Stepwise replacements in a nanobody designed against DNA ligase

The target was DNA ligase: MLKEYKTKRDFKKTSEPAGSSRKRSSAQPMFVVQEHHSSHLHYDVRLEIDGVLASWAVPKGPPLDPADKRLAVKTEDHPMEYGTFEGEIPKGEYGGGTVSMWDKGTYENSKLKKDGILMSMKSAVKAGHIEIIFFGKKLKGKYAFIRTAFSGEKKNWLMIKMKIT

The starting nanobody (both chains numbered sequentially) was: QVQLQESGGGLVQAGGSLRLSCAASGTSDDVIEMGWYRQAPGKERELVAGIFDGIYTDYADSVKGRFTISRDNAKNTVYLQMNSLKPEDTAVYYCAVGLIDIGRGLTLELYWGQGTQVTVSS

The two are predicted to dock like this:
Amino acid sequence: MLKEYKTKRDFKKTSEPAGSSRKRSSAQPMFVVQEHHSSHLHYDVRLEIDGVLASWAVPKGPPLDPADKRLAVKTEDHPMEYGTFEGEIPKGEYGGGTVSMWDKGTYENSKLKKDGILMSMKSAVKAGHIEIIFFGKKLKGKYAFIRTAFSGEKKNWLMIKMKIT
Amino acid sequence: QVQLQESGGGLVQAGGSLRLSCAASGTSDDVIEMGWYRQAPGKERELVAGIFDGIYTDYADSVKGRFTISRDNAKNTVYLQMNSLKPEDTAVYYCAVGLIDIGRGLTLELYWGQGTQVTVSS
């Protein structure tokens, strides 16, 4: 599934750089938000972490107002190539739908450990508490993703826009 | 400062019903999520049901179709309707609420009630 995408495609021309350039480069990891029009509209928020797209389905879309806290359902990691897909794919009457780019850009990790040292994005996902700064056209500023306490499968998170202080 | 007031437990025969309630007070922040855990003797505390974002519910597999969680919009109160009760449902049921403390680094904090006993006799 994901291996098939990676072996068949050359993404060097479409995604530069991949999260391993932090020592010698000012490059920041990418994010994308894709709008998926199927039987039910939802948004897919994807963050580049260690060469894959960590992904959440956000039925009501990312919050643009700090008052709104949005359910974000964690889905499996996607290959980086999904971050460049757009188009109409009306295939299989129930799965037919349109995927379009709603936003894209880079993000900066802002999650600190107790000692004030930056927590890696991988560790932040595992801990269920991510804090990042988006640099997109629609998503701008500091956001948090926080795994809920009442999720039996640990897939339910809340996506929150943080107020700037 | 969060205060949780639980009620509705008791003794019931198998096949019967109970309704638990839990009112949260003492907070200036919105309650993000509310729910119920339970703990049977000699077992770990386990998730029963939760409600978040005012509309999303989740249930442990063992209670799906029998239990219903709901929330009173005006009272910051969560209810657990427990139908078709089985002896295996015997436990102390704990209300819990999740708050996000913006002043403390956006941490999700859980606050727990003292628990209410539910006993289902055969």

All structures and binding effects described here were computed, and none was measured in a laboratory.

The first step combined D58N in the binder's CDR2 with G98Q in CDR3. D58 had hydrogen-bonded to the backbone of target G152, while G98 had no stable contact. In the predictions, D58N+G98Q appeared to boost binding greatly, and the variant became the running best. N58 bonded to the backbone of target F150, and Q98 lay against target T148 and A149, bonding to the latter's backbone. Both amides plausibly suited this loop's exposed backbone, although their contributions were not separated.

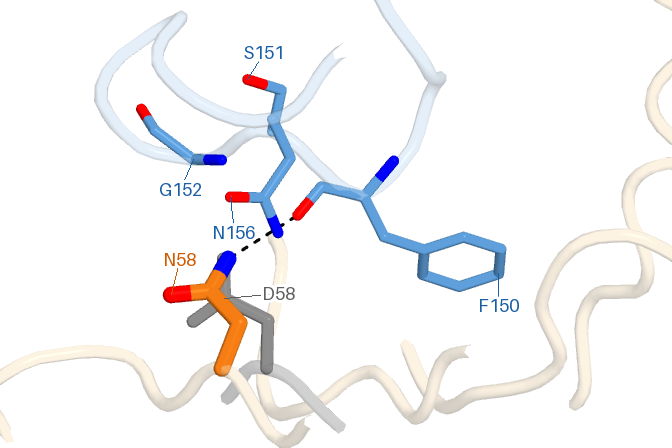
Binder D58N beside target F150, S151 and G152, with the old side chain gray, the new one orange and target residues blue. Each close-up shows one of several predicted models, with close polar atoms joined by dashes; the text follows the consensus of the predictions, so the two can differ.

Y56W+L108V altered a CDR2 tyrosine resting on target P59 and L71 and a CDR3 leucine resting on target I146. As modelled, this variant may well have bound less tightly than the running best, and it was dropped. Both new residues kept those partners, but binder F52 lost target R70 and L71. The altered shapes perhaps disturbed neighboring packing.

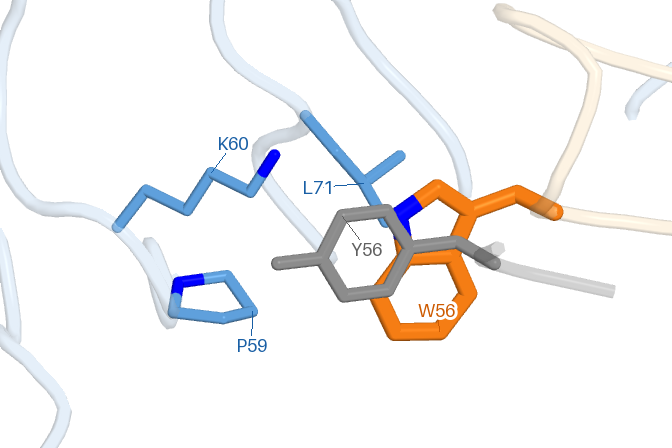
Binder Y56W with target P59, K60 and L71.

E33Y+Y56I changed the same tyrosine and the CDR1 glutamate, which had hydrogen-bonded to target T148 and touched F150. Versus the running best, the variant was probably a far weaker binder by prediction. No reliable pose emerged, so contacts could not explain the loss.

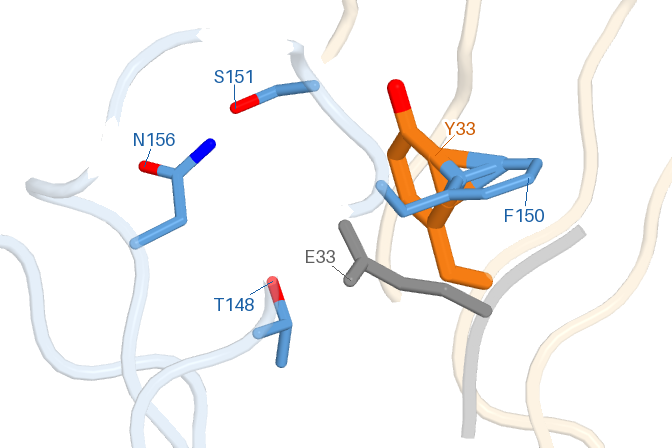
Binder E33Y with target T148, F150 and S151.

D53V+I102Q replaced a CDR2 aspartate salt-bridged to target K60 and a CDR3 isoleucine that grazed target K69. The pair appeared to improve predicted binding and was carried forward. V53 packed against target K69, whose long aliphatic stem may have suited a nonpolar neighbor, while Q102 made only marginal contacts. In the binder framework, Y37 moved its hydrogen bond from the backbone of target A149 to that of F150, and L47 reached target S151.

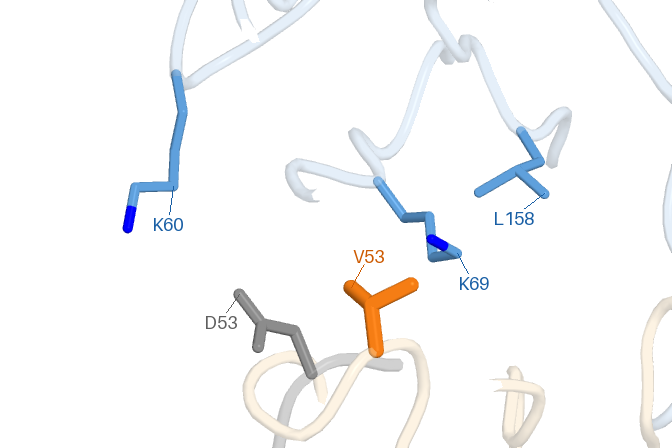
Binder D53V with target K60, K69 and L158.

Next came Y56F+L108M, where the tyrosine had touched target L71 and the leucine target I146 and T148. This variant may well have bound less tightly than the running best in the computed comparison. F56 added target N156, and M108 exchanged target T148 for H129. The recently gained contacts of binder Y37 and L47 disappeared, which possibly outweighed the additions.

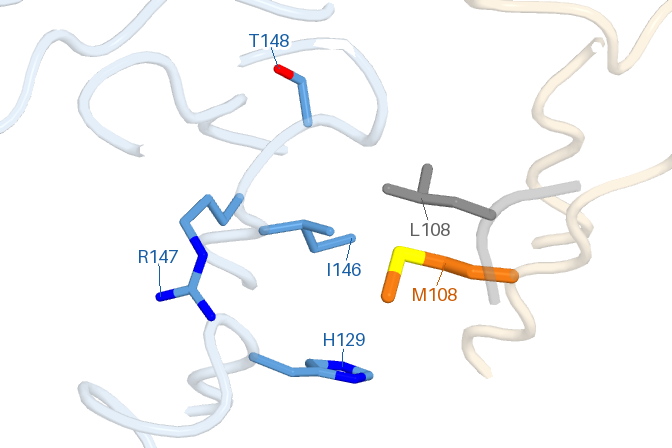
Binder L108M with target H129, I146 and T148.

N58T+Q102D changed two peripheral binder residues, the first brushing target S151 and the second target K69, I160 and K163. Versus the running best, the variant was predicted to be about an equally good binder, and it was not adopted. T58 held no lasting contact, while D102 formed a salt bridge with target K163. An exposed ion pair may have gained little over hydration, or the replacements may have offset each other.

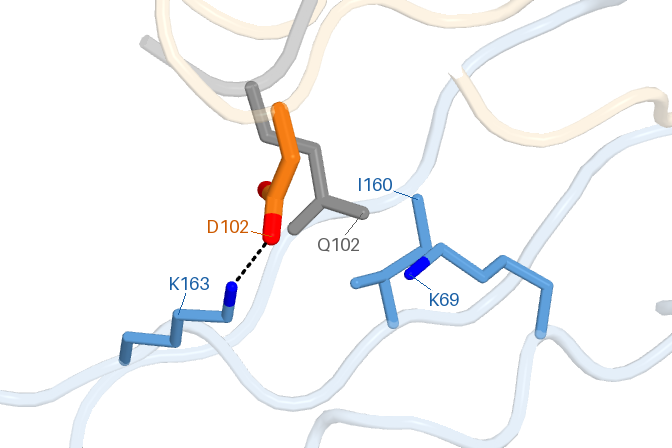
Binder Q102D with target K69, I160 and K163.

In F52W+A96D, the CDR2 phenylalanine had lain against target L71, T148 and L158, and the CDR3 alanine against target F150. The replacements appeared to compromise modelled binding. W52 kept target T148 and reached F150 but left both leucines, and D96 had no steady partner. An oversized ring, or a charge introduced near the target's F150 ring, could have been responsible.

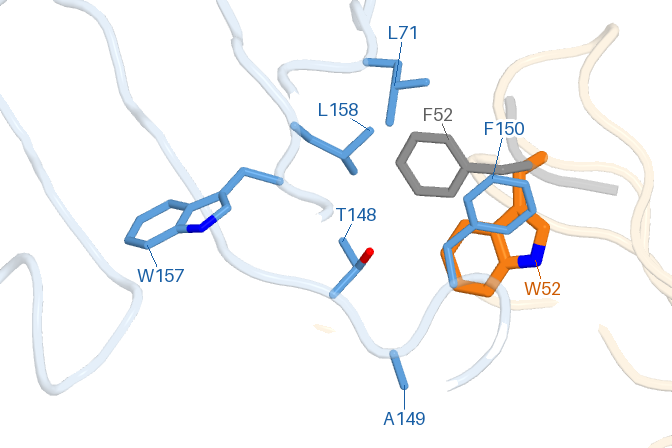
Binder F52W with target L71, T148, F150 and L158.

Y56F+N58L removed polar groups from two CDR2 residues, one touching target L71 and the other skimming target S151. By prediction, the variant may well have held the target less tightly than the running best. F56 spread over target P59, K60 and L71, L58 remained marginal, and binder L106 lost target I160. Added hydrophobicity did not seem to help here, although the contacts gave no clear cause.

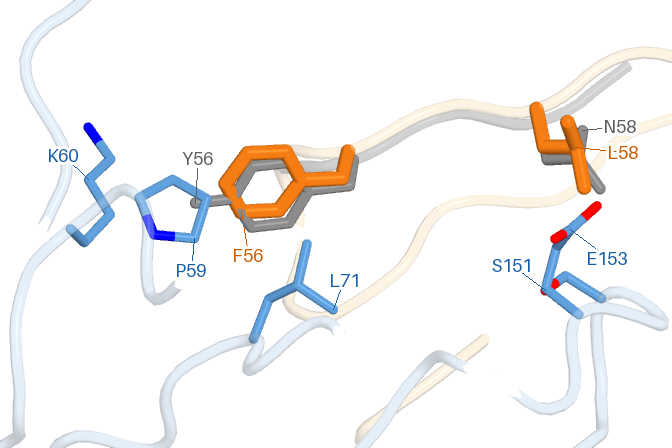
Binder Y56F+N58L with target P59, K60, L71 and S151.

Y56W+L108Y enlarged the binder residue on target L71 and the one on target I146 and T148. Against the running best, the modelled variant was probably much the weaker binder. W56 added target K60, and Y108 traded target T148 for H129. Binder Y37 returned to the backbone of target A149, and binder L47 left target S151, suggesting that the extra bulk changed how the framework met this loop.

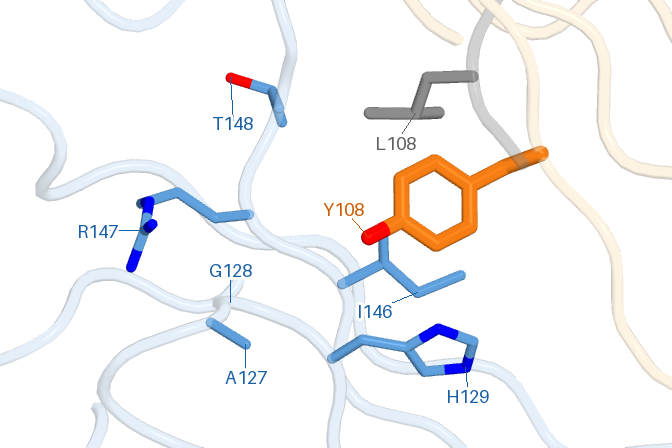
Binder L108Y with target H129, I146 and T148.

A96G+D101L, both in CDR3, replaced the alanine touching target F150 and an aspartate with no stable contact. The pair appeared to boost computed binding and entered the running best. G96 only grazed target F150, and L101 found no regular partner, so the contacts did not explain the gain. Removing the methyl group may have given the target ring room, or either replacement may have altered the CDR3 conformation.

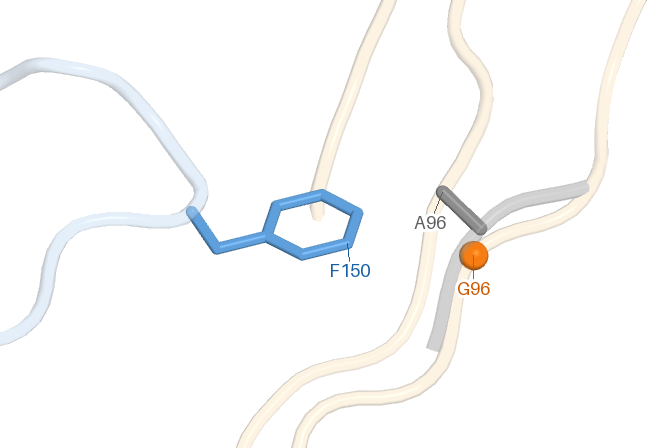
Binder A96G with target F150.

D29T+Y56F changed a CDR1 aspartate at the edge of target K69 and the tyrosine on target L71. As predicted, this variant may well have bound less tightly than the running best. T29 made no steady contact, F56 added target N156, and binder L47 and V53 lost target S151 and K69, respectively. Y56F had now fared poorly with three different partners, suggesting a role for the hydroxyl, although no hydrogen bond to the target was seen for it.

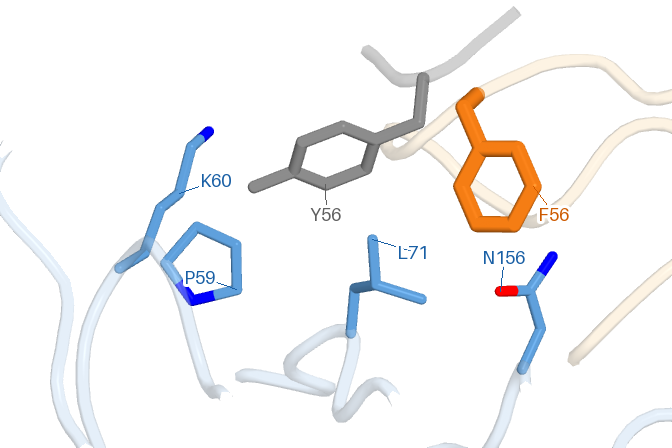
Binder Y56F with target L71 and N156.

G96A+L108P restored alanine where glycine had grazed target F150 and put proline in place of the leucine on target I146. Versus the running best, the variant was expected to be a far weaker binder. A96 packed against target F150, but P108 left target I146 and scarcely reached H129, and binder Y37 again switched to target A149. Proline probably both removed a hydrophobic contact and constrained the CDR3 backbone.

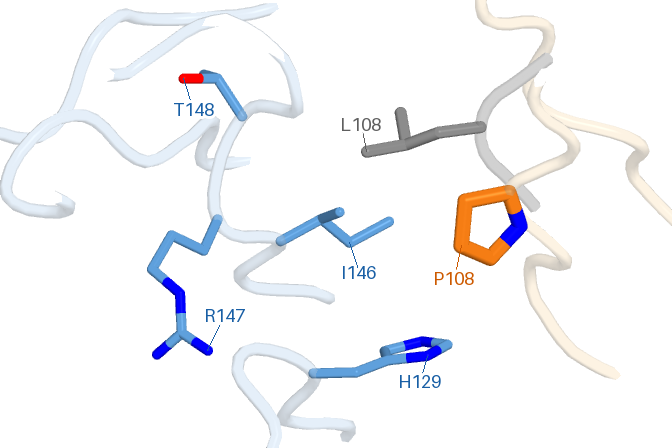
Binder L108P with target H129 and I146.

I55W+L108S replaced a CDR2 isoleucine lying against target K60 and the same leucine on target I146. In the predictions, the pair appeared to weaken binding. W55 made no lasting contact, and S108 only brushed target I146. A small polar side chain was presumably poor cover for that isoleucine, though the loss at binder position 55 may also have counted.

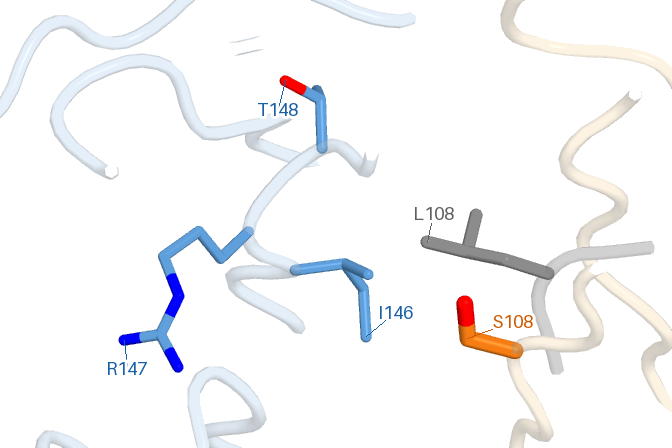
Binder L108S with target I146, R147 and T148.

G35Y+N58P altered a CDR1 glycine and the CDR2 asparagine, which had lightly touched target F150 and S151, respectively. Compared with the running best, the variant was probably far weaker in computed binding. Y35 met target A149 and P58 met target F150, but the pose shifted, and binder E33 and Y37 both lost that phenylalanine. The added ring may have crowded its site, or proline may have distorted the binder backbone.

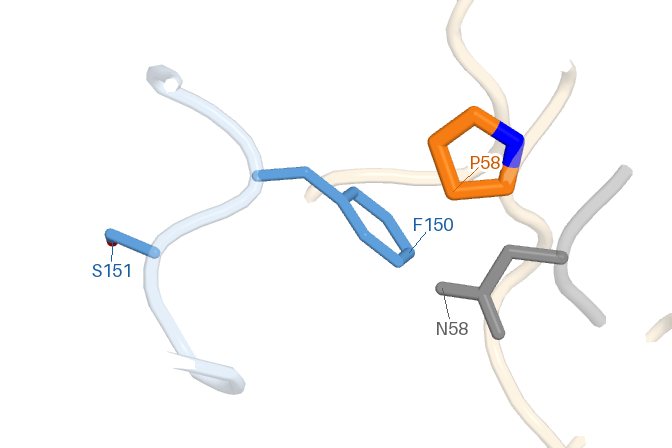
Binder N58P with target F150 and S151.

F52L+V53I changed adjacent CDR2 residues, the first contacting target L71, T148 and L158 and the second target K69. The pair appeared to strengthen predicted binding and was kept. L52 retained target T148 and L158, I53 joined it on L158, and binder N58 settled against target S151. Two aliphatic side chains plausibly fitted around the target leucine better than the previous pair.

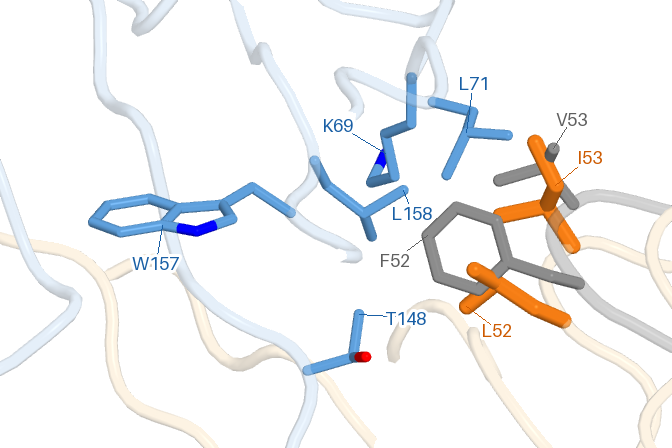
Binder F52L+V53I with target K69, L71, T148 and L158.

G54E+G96A replaced two binder glycines, one in CDR2 without a stable contact and one grazing target F150. The modelled variant may well have bound less tightly than the running best. E54 found no steady partner and A96 pressed on target F150, while binder Y37 switched to target A149 and binder L47 and N58 lost target S151. A similar rearrangement had accompanied the earlier G96A, consistent with the methyl group displacing the loop, though it had also occurred without that replacement.

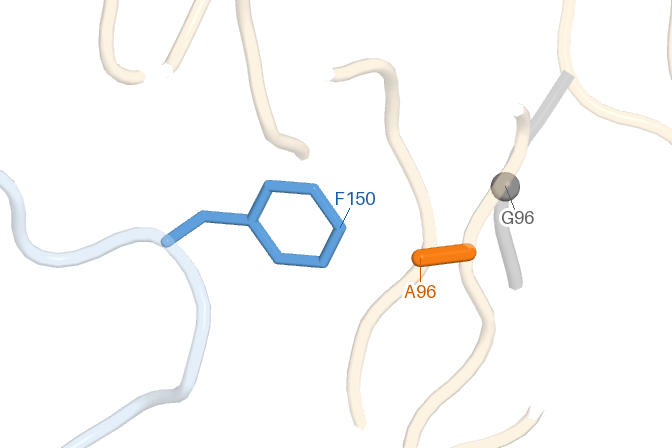
Binder G96A with target F150.

L52N+L108P replaced the binder leucine on target T148 and L158 and the one on target I146. Versus the running best, the variant was predicted to be a much weaker binder. N52 lost target L158 and only skimmed L71 and T148, while P108 scarcely met target H129 and I146. Loss of nonpolar packing at both sites was the likely reason.

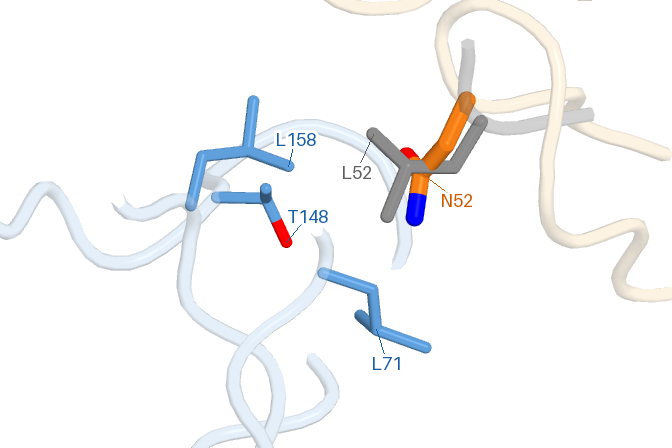
Binder L52N with target L71, T148 and L158.

The overall best design carried F52L+D53I+D58N+A96G+G98Q+D101L+I102Q. Its interface was modelled with confidence, and it was predicted to bind far better than the starting nanobody.

Its sequence was: QVQLQESGGGLVQAGGSLRLSCAASGTSDDVIEMGWYRQAPGKERELVAGILIGIYTNYADSVKGRFTISRDNAKNTVYLQMNSLKPEDTAVYYCGVQLILQGRGLTLELYWGQGTQVTVSS

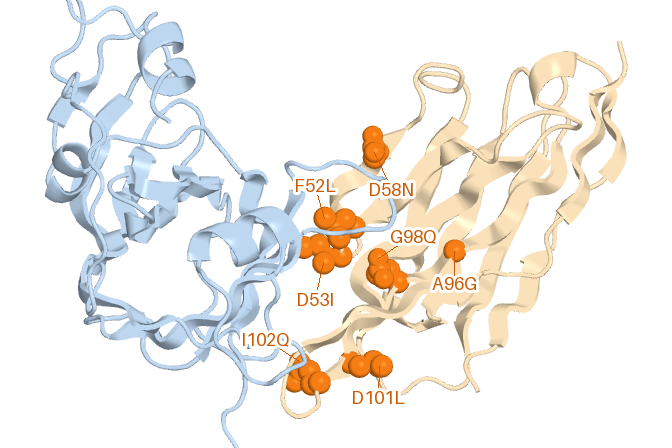
The final complex, with the target pale blue, the binder pale orange and side chains that differ from the start as orange spheres.

The predictions favored a binder that surrounded target F150 with E33, Y37, L47, L110 and W112, with Y37 hydrogen-bonded to the F150 backbone and L47 reaching target S151. On the target's strands they favored medium-sized aliphatic side chains: binder I32, L52 and I53 on target L158, binder L108 on target I146, and binder L106 on target A144 and I160. Tyrosine was preferred at binder position 56, against target L71, while binder D30 and I100 met target K69 with a salt bridge and nonpolar packing. Amides at binder positions 58 and 98 and glycine at 96 accompanied gains, although replacements always came in pairs, so individual preferences remained inferences.

Every variant that replaced binder Y56 or L108 had lower predicted affinity. The predictions also disfavored variants with tryptophan or asparagine at binder position 52, proline at 58 or 108, or added bulk or charge near target F150 at binder positions 33, 35 and 96.